The starting design is a nanobody that sits against a bacterial acyltransferase (possibly just one domain of it), using CDR2, CDR3 and part of its framework.

Target sequence: MNSVTIESDILLAVFVHITDHSHEYRKVGLPIRIQSVFSKGPVVIKKGAWLAFGCHVLSGVTVGEYSVVAANSVVTKDVPPYSVVAGNPAHIVSAYDFEEKCWKRVEKSAKG

Starting nanobody: EVQLVESGGGLVQAGGSLRLSCVASGITVRKSALAWYRQPPGNERDWVATINGDIIFYADSVKGRFTVSRDNAKNTLYLQMNSLEPEDTATYYCWDILRQIWGQGTLVTVSS

A model of the two together, with the target as the first chain:
Amino acid sequence: MNSVTIESDILLAVFVHITDHSHEYRKVGLPIRIQSVFSKGPVVIKKGAWLAFGCHVLSGVTVGEYSVVAANSVVTKDVPPYSVVAGNPAHIVSAYDFEEKCWKRVEKSAKG
Amino acid sequence: EVQLVESGGGLVQAGGSLRLSCVASGITVRKSALAWYRQPPGNERDWVATINGDIIFYADSVKGRFTVSRDNAKNTLYLQMNSLEPEDTATYYCWDILRQIWGQGTLVTVSS
């Protein structure tokens, strides 16, 4: 399914790239440019999300309500609502705590 | 030490229902931002739902079919899955968003 849906109250900064498809590359022995185009599904940007400068959103991704995609991030998986993601590939770095009514940073992994 | 233990997975026919449980220790379910994820065979983990305070968010693919609830006395998070389809086949994980702690997972298989 090749579509991009953008809901209300979205803030898109400069140089945001949203792509609903990609090139197939996994067939060894063929140049990538001749391999088929594929999509993991539609891209949906939910109400209130903020996609910051230079970020990329790949196919099949839903960016959740009131979430933030930090600058220059590459989003390869769904972003849960009320979460901030950063990096390439993007990962959650903070989330809103509705019980305490504040944003909290995720704890660092003690070991990978 | 924080631990999340999922249970309730199994084999179910399409159209059927199943309830998963996530029993937590070392945290209070009521005060934690928790999520359900699922990993279909041979695929990456996909977000299913998040509970944060009294607010619950669902992925579009499960909205209306899946329901999250919790039992604070038992410190347990539930995922009620109705109208199951073969595409719902996956290992389901409970996840503490801020602490970055996963449970071990429980396998759900939906047959035609």

Every structure here is computed, and every effect comes from comparing predicted interfaces, with nothing measured. Numbering runs sequentially along each chain and follows no antibody scheme. Target residues are always labelled as such; all others belong to the binder.

In CDR2, Asn52 hydrogen-bonds to the backbone of target Tyr96 and Phe98. Asn52 and Ile55 rest against target Phe98, while Phe57 lies on target Glu65, Pro81 and Tyr82. In CDR3, Trp95 meets target Ile92, Leu98 and Gln100 share target Val106, and Arg99 leans on target Glu107. Leu98 also touches target Lys104 and forms a main-chain hydrogen bond with target Glu107.

Around these loops, framework Trp47 covers target Pro80 and Pro81, and Glu44 touches target Lys77. Asp60 makes a salt bridge with target Lys46, which also has the like-charged Lys63 nearby. Arg30 in CDR1 pairs with target Glu99.

Each candidate is made from, and compared with, the incumbent: the best design so far.

Is the nanobody predicted to bind the target better with Ile55Asn?

Result: Yes, better, and this candidate becomes the incumbent. Asparagine rests on target Phe98 as isoleucine did, and Phe57 now reaches that ring too. The benefit may come from how CDR2 settles around the ring, since the new amide makes no hydrogen bond to the target.

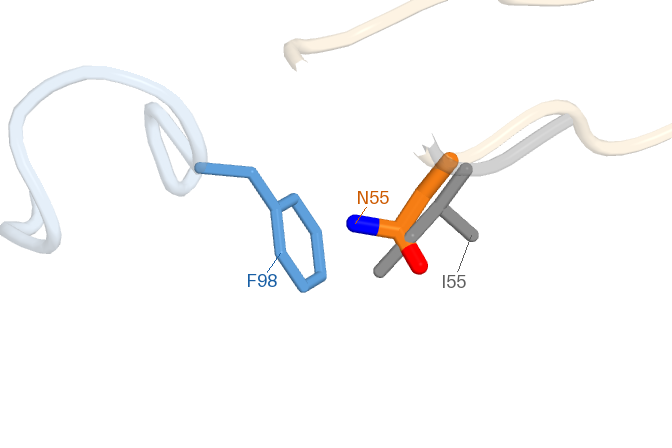
Ile55Asn beside target Phe98, with the old side chain in gray, the new one in orange and target residues in blue. Throughout, dashed lines are the polar contacts of just the one model drawn; some don't hold up in repeat predictions, and the text doesn't count them.

True or false: relative to the incumbent, Ile97Pro would favor predicted binding.

Result: False; it is expected to disfavor binding greatly. Ile97 in CDR3 only grazes target Ala95 and Val106, yet with proline the model cannot place the nanobody confidently. Proline restricts the backbone and removes its amide hydrogen, which may distort the loop.

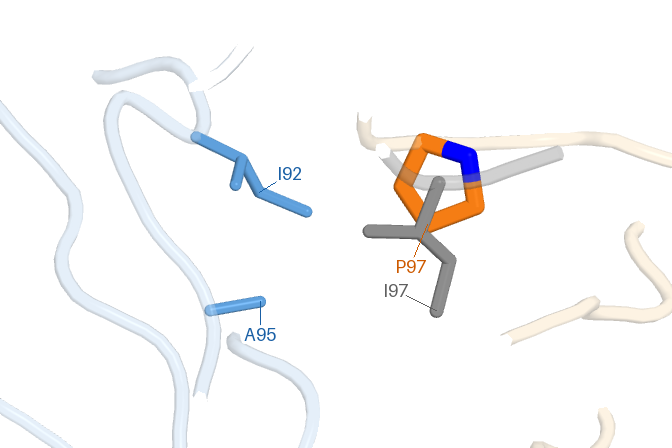
Ile97Pro with target Ile92 and Ala95.

For Ile97Tyr, in which direction does predicted binding move, if at all?

Result: Downward; modelled binding deteriorates. Tyrosine presses against target Pro80, Ile92 and Ala95, where isoleucine made only glancing contact. Touching more of the target does not ensure a better fit, and the ring may be too bulky here.

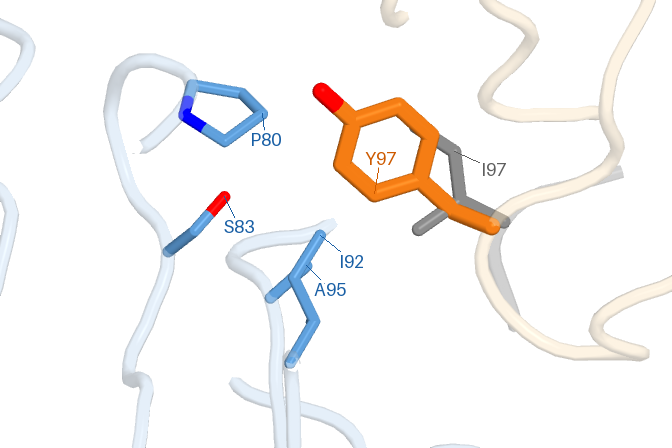
Ile97Tyr among target Pro80, Ser83, Ile92 and Ala95.

Would dropping Asn55Leu from the panel mean missing a better predicted binder?

Result: No; computed binding declines. Leucine still lies against target Phe98, but Phe57 loses its contact with that ring. This reverses the gain seen with asparagine and suggests that position 55 can act through its neighbors.

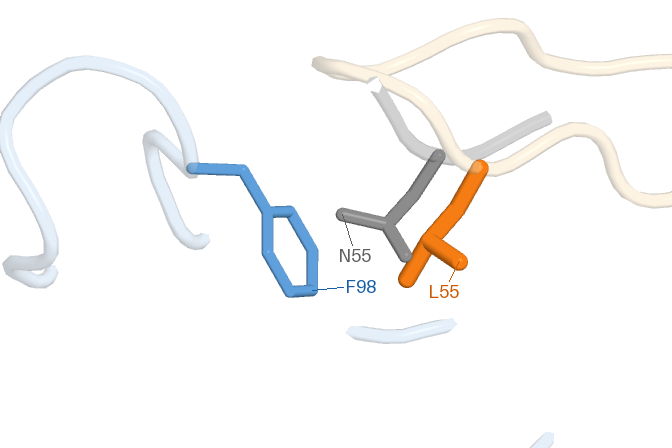
Asn55Leu next to target Phe98.

Does Phe57Met/Arg99Ile improve the nanobody's predicted binding?

Result: No, it is predicted to be far worse. Phe57 had spanned target Glu65, Pro81, Tyr82 and Phe98, and Arg99 had leaned on target Glu107; the candidate has no reliable placement. Losing a flat ring among the target's rings could be costly, but the two mutations cannot be judged separately.

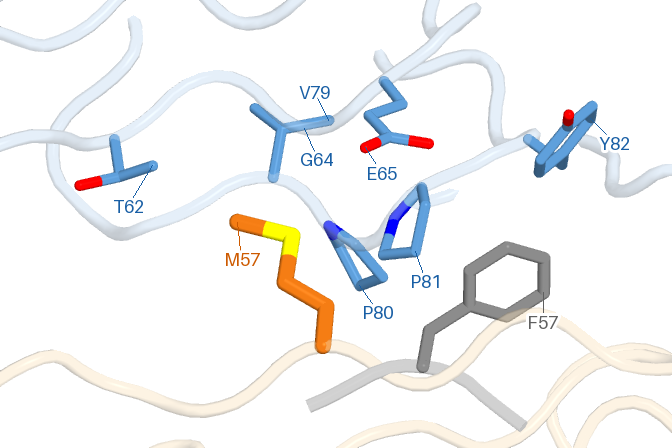
Phe57Met with nearby target residues, including Glu65, Pro80, Pro81 and Tyr82.

True or false: Leu98Tyr would be expected to strengthen the incumbent's binding.

Result: True, and the predicted gain is large, so this is the new incumbent. Tyrosine keeps leucine's contacts with target Lys104 and Val106 and its main-chain bond to target Glu107. It adds packing on target Ala95 and Asp97, plus hydrogen bonds to the backbone of target Ala95, Tyr96 and Asp97. A rigid ring tipped with a hydroxyl seems well suited to crossing a nonpolar surface and reaching this strand's polar backbone.

Elsewhere, Gln100 gains a hydrogen bond to the backbone of target Glu107. Phe57 leaves target Glu65, and Asp54 comes near the like-charged target Glu99.

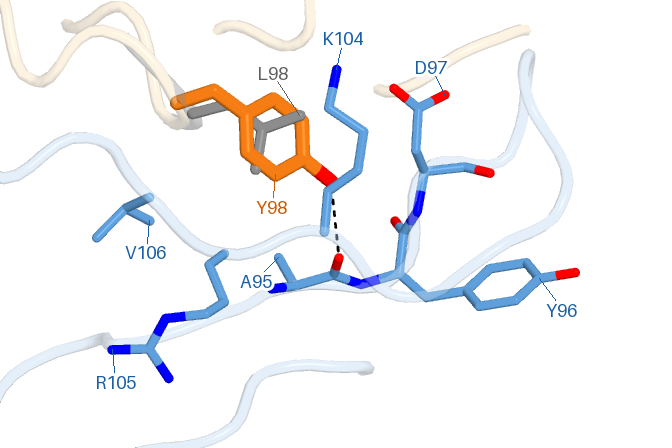
Leu98Tyr among target Ala95, Tyr96, Asp97, Lys104 and Val106.

Which way, if any, does Gly53Tyr/Tyr98Met shift modelled binding?

Result: Sharply downward in the prediction. Gly53 in CDR2 only brushed target Phe98 and Glu99, whereas Tyr53 lies against the latter. Met98 touches target Ala95, Lys104 and Val106 but makes none of tyrosine's side-chain hydrogen bonds, and Gln100 loses its bond to target Glu107. The missing hydroxyl is a plausible cause, though Tyr53 may contribute.

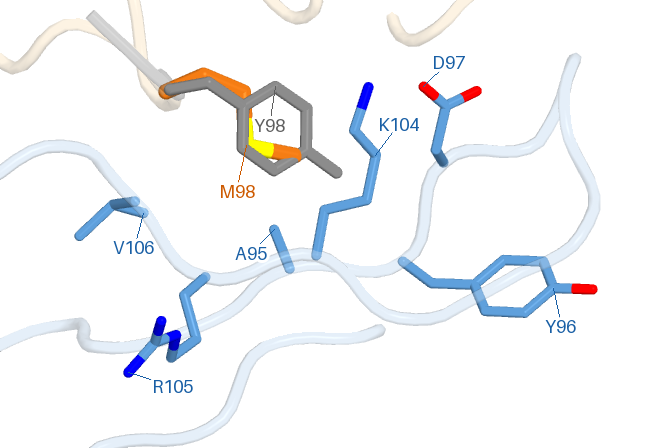
Tyr98Met among target Ala95, Tyr96, Asp97, Lys104 and Val106.

If Gly53Thr were left out, would a better predicted binder be overlooked?

Result: No; binding is expected to weaken. Threonine touches target Phe98 and Glu99 as lightly as glycine did. Meanwhile Asn52 loses its hydrogen bond to the backbone of target Phe98, and Tyr98 stops packing against target Asp97. A side chain that branches close to the backbone may disturb CDR2 while offering nothing in return.

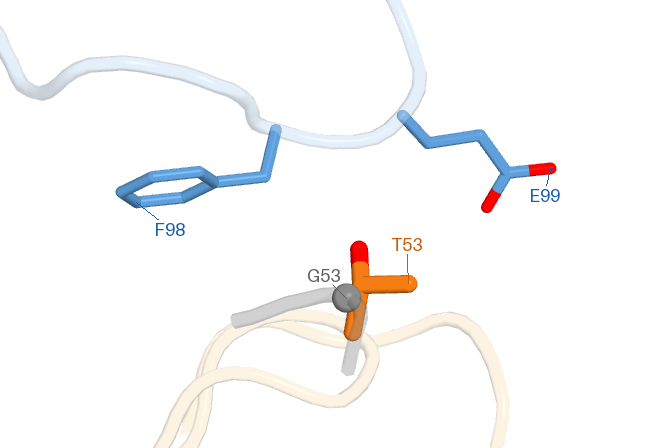
Gly53Thr near target Phe98 and Glu99.

Is binding predicted to be better with Phe57Leu/Arg99Leu?

Result: No, far worse in the model, which finds no dependable pose. Phe57 had covered target Pro81, Tyr82 and Phe98, with Arg99 against target Glu107. A second pair of nonaromatic, hydrophobic replacements thus fares like the first, again without showing which position matters more.

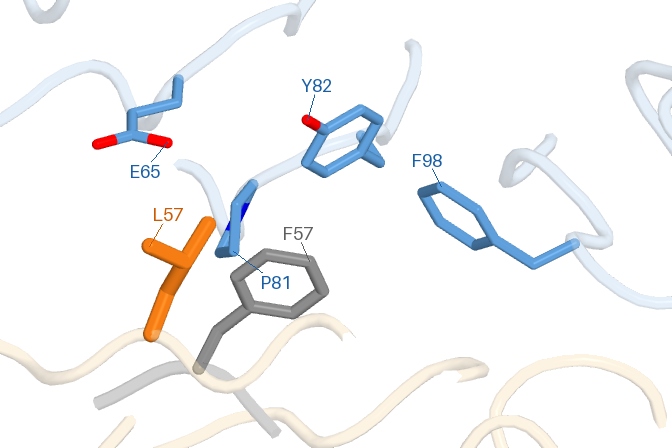
Phe57Leu with target Glu65, Pro81, Tyr82 and Phe98.

True or false: compared with the incumbent, Tyr98Arg would help predicted binding.

Result: False; computed binding suffers greatly. Arginine forms a salt bridge with target Glu107, keeps the main-chain bond to it and still touches target Lys104. However, it gives up every contact with target Ala95, Tyr96, Asp97 and Val106. One charge pair apparently cannot replace that network.

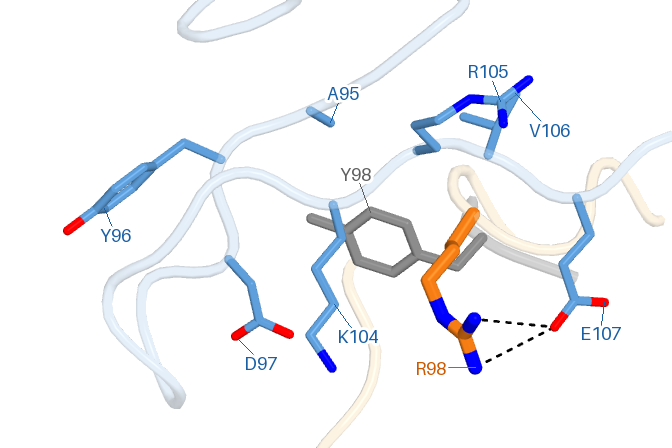
Tyr98Arg with target Ala95, Tyr96, Asp97, Lys104, Val106 and Glu107.

What is the direction of any predicted change in binding for Ile97Tyr/Tyr98Val?

Result: Steeply downward, with no confidently modelled complex. Valine is too short and nonpolar to reproduce Tyr98's hydrogen bonds to the target strand, and tyrosine at the lightly touching position 97 was already unfavorable alone. Moving the ring one position earlier does not appear to preserve its role.

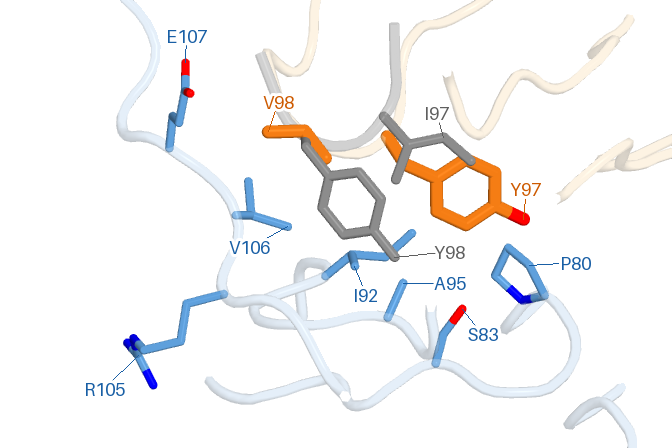
Ile97Tyr/Tyr98Val with target Pro80, Ile92, Ala95, Val106 and Glu107.

Would discarding Arg99Trp cost the panel a better predicted binder?

Result: No; modelled binding falls a long way. Tryptophan leans on target Glu107 as arginine did, but neighboring Tyr98 loses its hydrogen bond to target Ala95 and its packing on target Val106. The bulky ring may pull CDR3 out of position, and losing a positive charge near a glutamate could add to the cost.

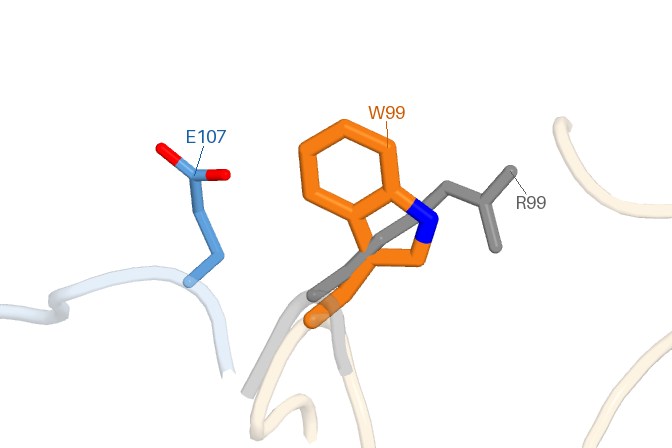
Arg99Trp beside target Glu107.

Does the model predict better binding with Ile97Leu/Gln100Asn?

Result: Yes, predicted binding improves, and both mutations pass into the incumbent. Leu97 remains a light contact, now brushing target Ile92 as well as target Ala95 and Val106. Asn100, like the longer glutamine, rests on target Val106 and hydrogen-bonds to the backbone of target Glu107. Tyr98 stops packing on target Val106. These contacts do not explain the gain, and neither mutation can be credited alone.

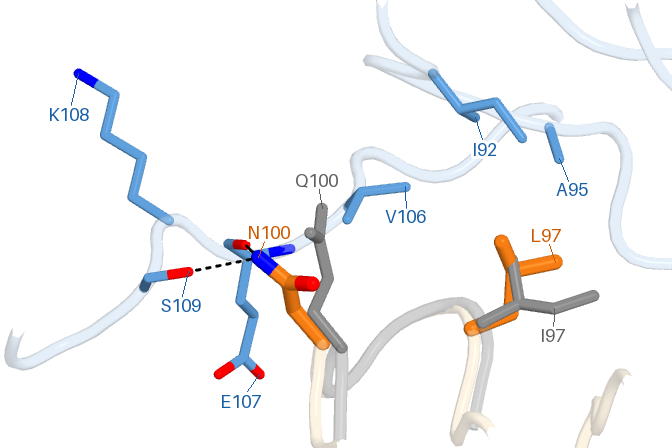
Ile97Leu/Gln100Asn with target Ile92, Ala95, Val106 and Glu107.

True or false: Leu97Phe would favor binding in the model.

Result: False; it is predicted to weaken binding. Phenylalanine turns leucine's light touch on target Ile92 and Ala95 into firm packing, but Tyr98 loses its hydrogen bond to target Ala95. Both aromatic residues tried alone at position 97 add contact and fare worse, which suggests crowding.

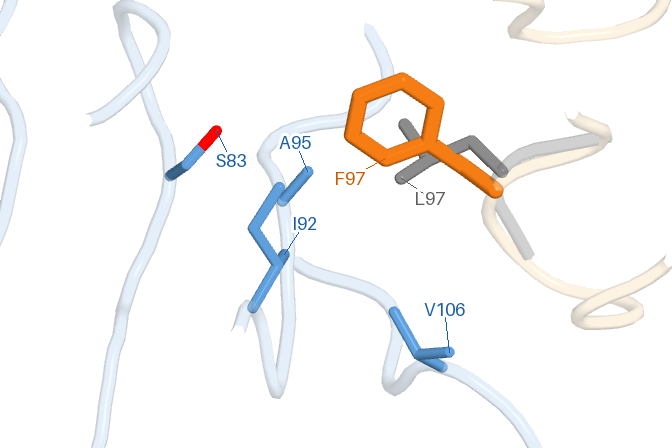
Leu97Phe among target Ser83, Ile92, Ala95 and Val106.

In which direction, if either, does Asn55Val/Leu97Ala move computed binding?

Result: Downward; expected binding deteriorates. Val55 keeps the contact with target Phe98, while Ala97 grazes only target Val106. Tyr98 gains a hydrogen bond to target Asp97 but loses those to the backbone of target Ala95 and Tyr96, along with its packing on the alanine. Leu97 may help position its neighbor, although Val55 could share the blame.

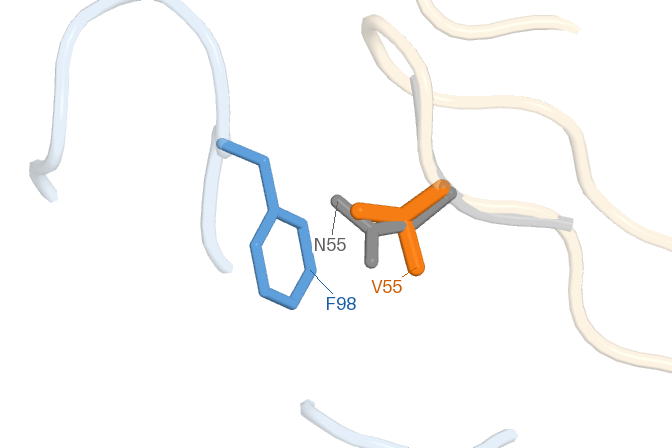
Asn55Val against target Phe98.

On the present incumbent, would skipping Asn55Leu mean missing a better predicted binder?

Result: No; it is predicted to bind about the same, so Asn55 stays. Either side chain rests on target Phe98, and this time Phe57 keeps its contact with that ring. That may be why the earlier penalty does not recur: a mutation's effect can depend on the rest of the design.

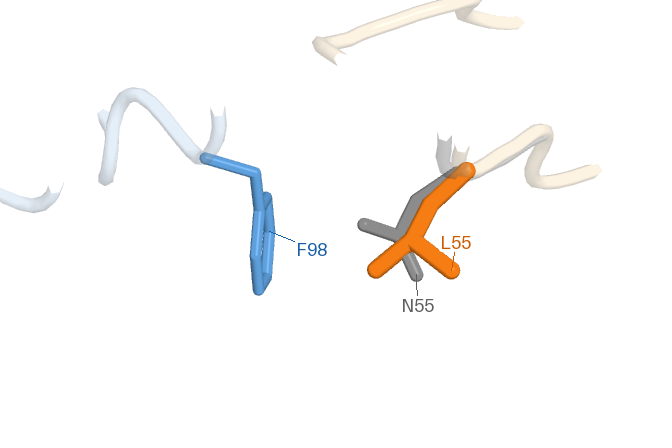
Asn55Leu alongside target Phe98.

Is Gly53Lys/Arg99Asn expected to make the nanobody bind better?

Result: No, predicted binding is about the same, and the incumbent stands. Unlike glycine, Lys53 packs against target Phe98 and Glu99, forming a salt bridge with the latter. Arg99 by now only grazes target Glu107, as does Asn99, while Asn100 gains packing there. The mutations may offset each other, or both may be neutral. In this pairing, at least, neither glycine nor arginine is indispensable.

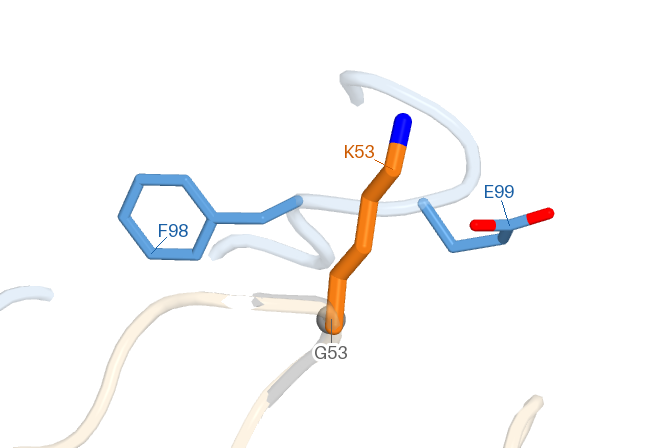
Gly53Lys with target Phe98 and Glu99.

True or false: on the present incumbent, Tyr98Arg would favor predicted binding.

Result: False; modelled binding declines. Arginine again keeps the main-chain bond to target Glu107 and loses the hydrogen bonds to target Ala95, Tyr96 and Asp97. This time it forms no salt bridge, and its charge sits near that of target Lys104. Leu97 gains packing on target Ala95, apparently too little to compensate.

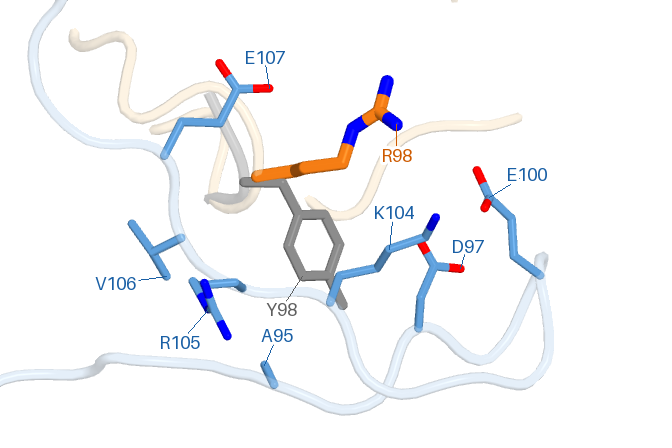
Tyr98Arg with target Ala95, Asp97, Lys104, Val106 and Glu107.

For Asp54His/Asn100Phe, which way does any predicted change in binding go?

Result: Far downward in the model. His54 removes the like-charge pairing with target Glu99 but makes no stable target contact. Phe100 lies against target Glu107, giving up asparagine's backbone hydrogen bond there and its packing on target Val106. Tyr98 also loses its bond to target Ala95. Disruption of CDR3 seems the likelier cause, though neither mutation is tested alone.

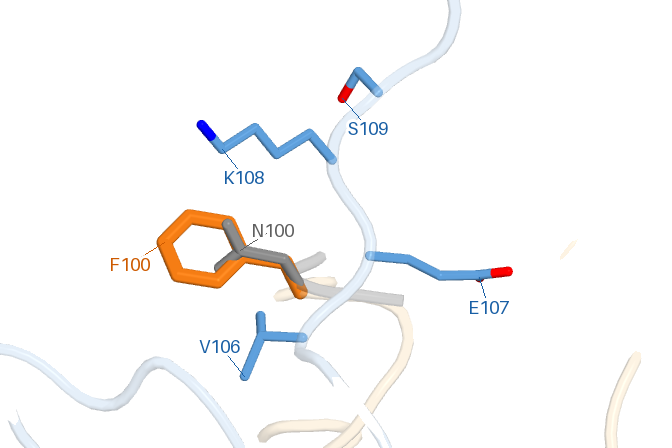
Asn100Phe with target Val106, Glu107, Lys108 and Ser109.

The best design overall is Ile55Asn/Ile97Leu/Leu98Tyr/Gln100Asn. It is predicted to bind far better than the starting nanobody, and its interface is modelled with confidence.

Final nanobody: EVQLVESGGGLVQAGGSLRLSCVASGITVRKSALAWYRQPPGNERDWVATINGDNIFYADSVKGRFTVSRDNAKNTLYLQMNSLEPEDTATYYCWDLYRNIWGQGTLVTVSS

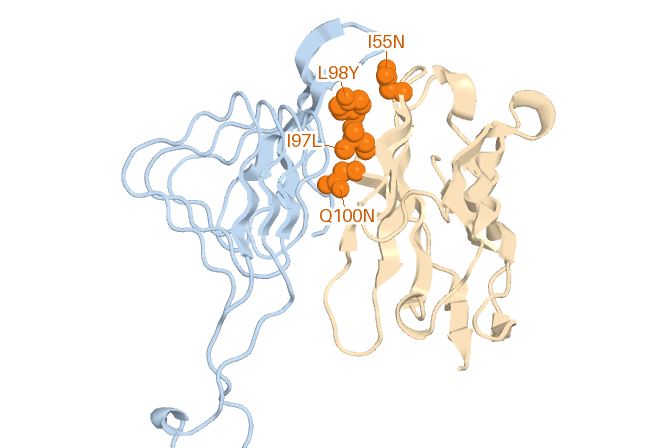
The whole final complex, with the target in pale blue, the binder in pale orange and side chains that differ from the start as orange spheres.

For this target, the predictions favor above all a tyrosine at binder position 98, hydrogen-bonded to the backbone of target Ala95, Tyr96 and Asp97 and packed against target Lys104. Every candidate that loses the bond to target Ala95 fares worse. Beside the tyrosine, they favor a medium aliphatic residue at 97 and an amide at 100 that reaches the backbone of target Glu107, with leucine and asparagine the best pair tried.

In CDR2, the best model surrounds target Phe98 with Asn52, Asn55 and Phe57, although leucine does about as well at 55 in the final setting. Phe57, which also covers target Pro81 and Tyr82, is worth keeping, but it is only ever replaced together with Arg99. Trp47, Trp95 and the salt bridge from Asp60 to target Lys46 persist in the final design without being tested.

The predictions argue against proline or aromatic rings at 97, arginine at 98, tryptophan at 99 and threonine at 53. Less directly, they discourage methionine or valine at 98 and phenylalanine at 100. Extra packing or a new salt bridge is not expected to pay off if it costs the hydrogen bonds to the target's backbone.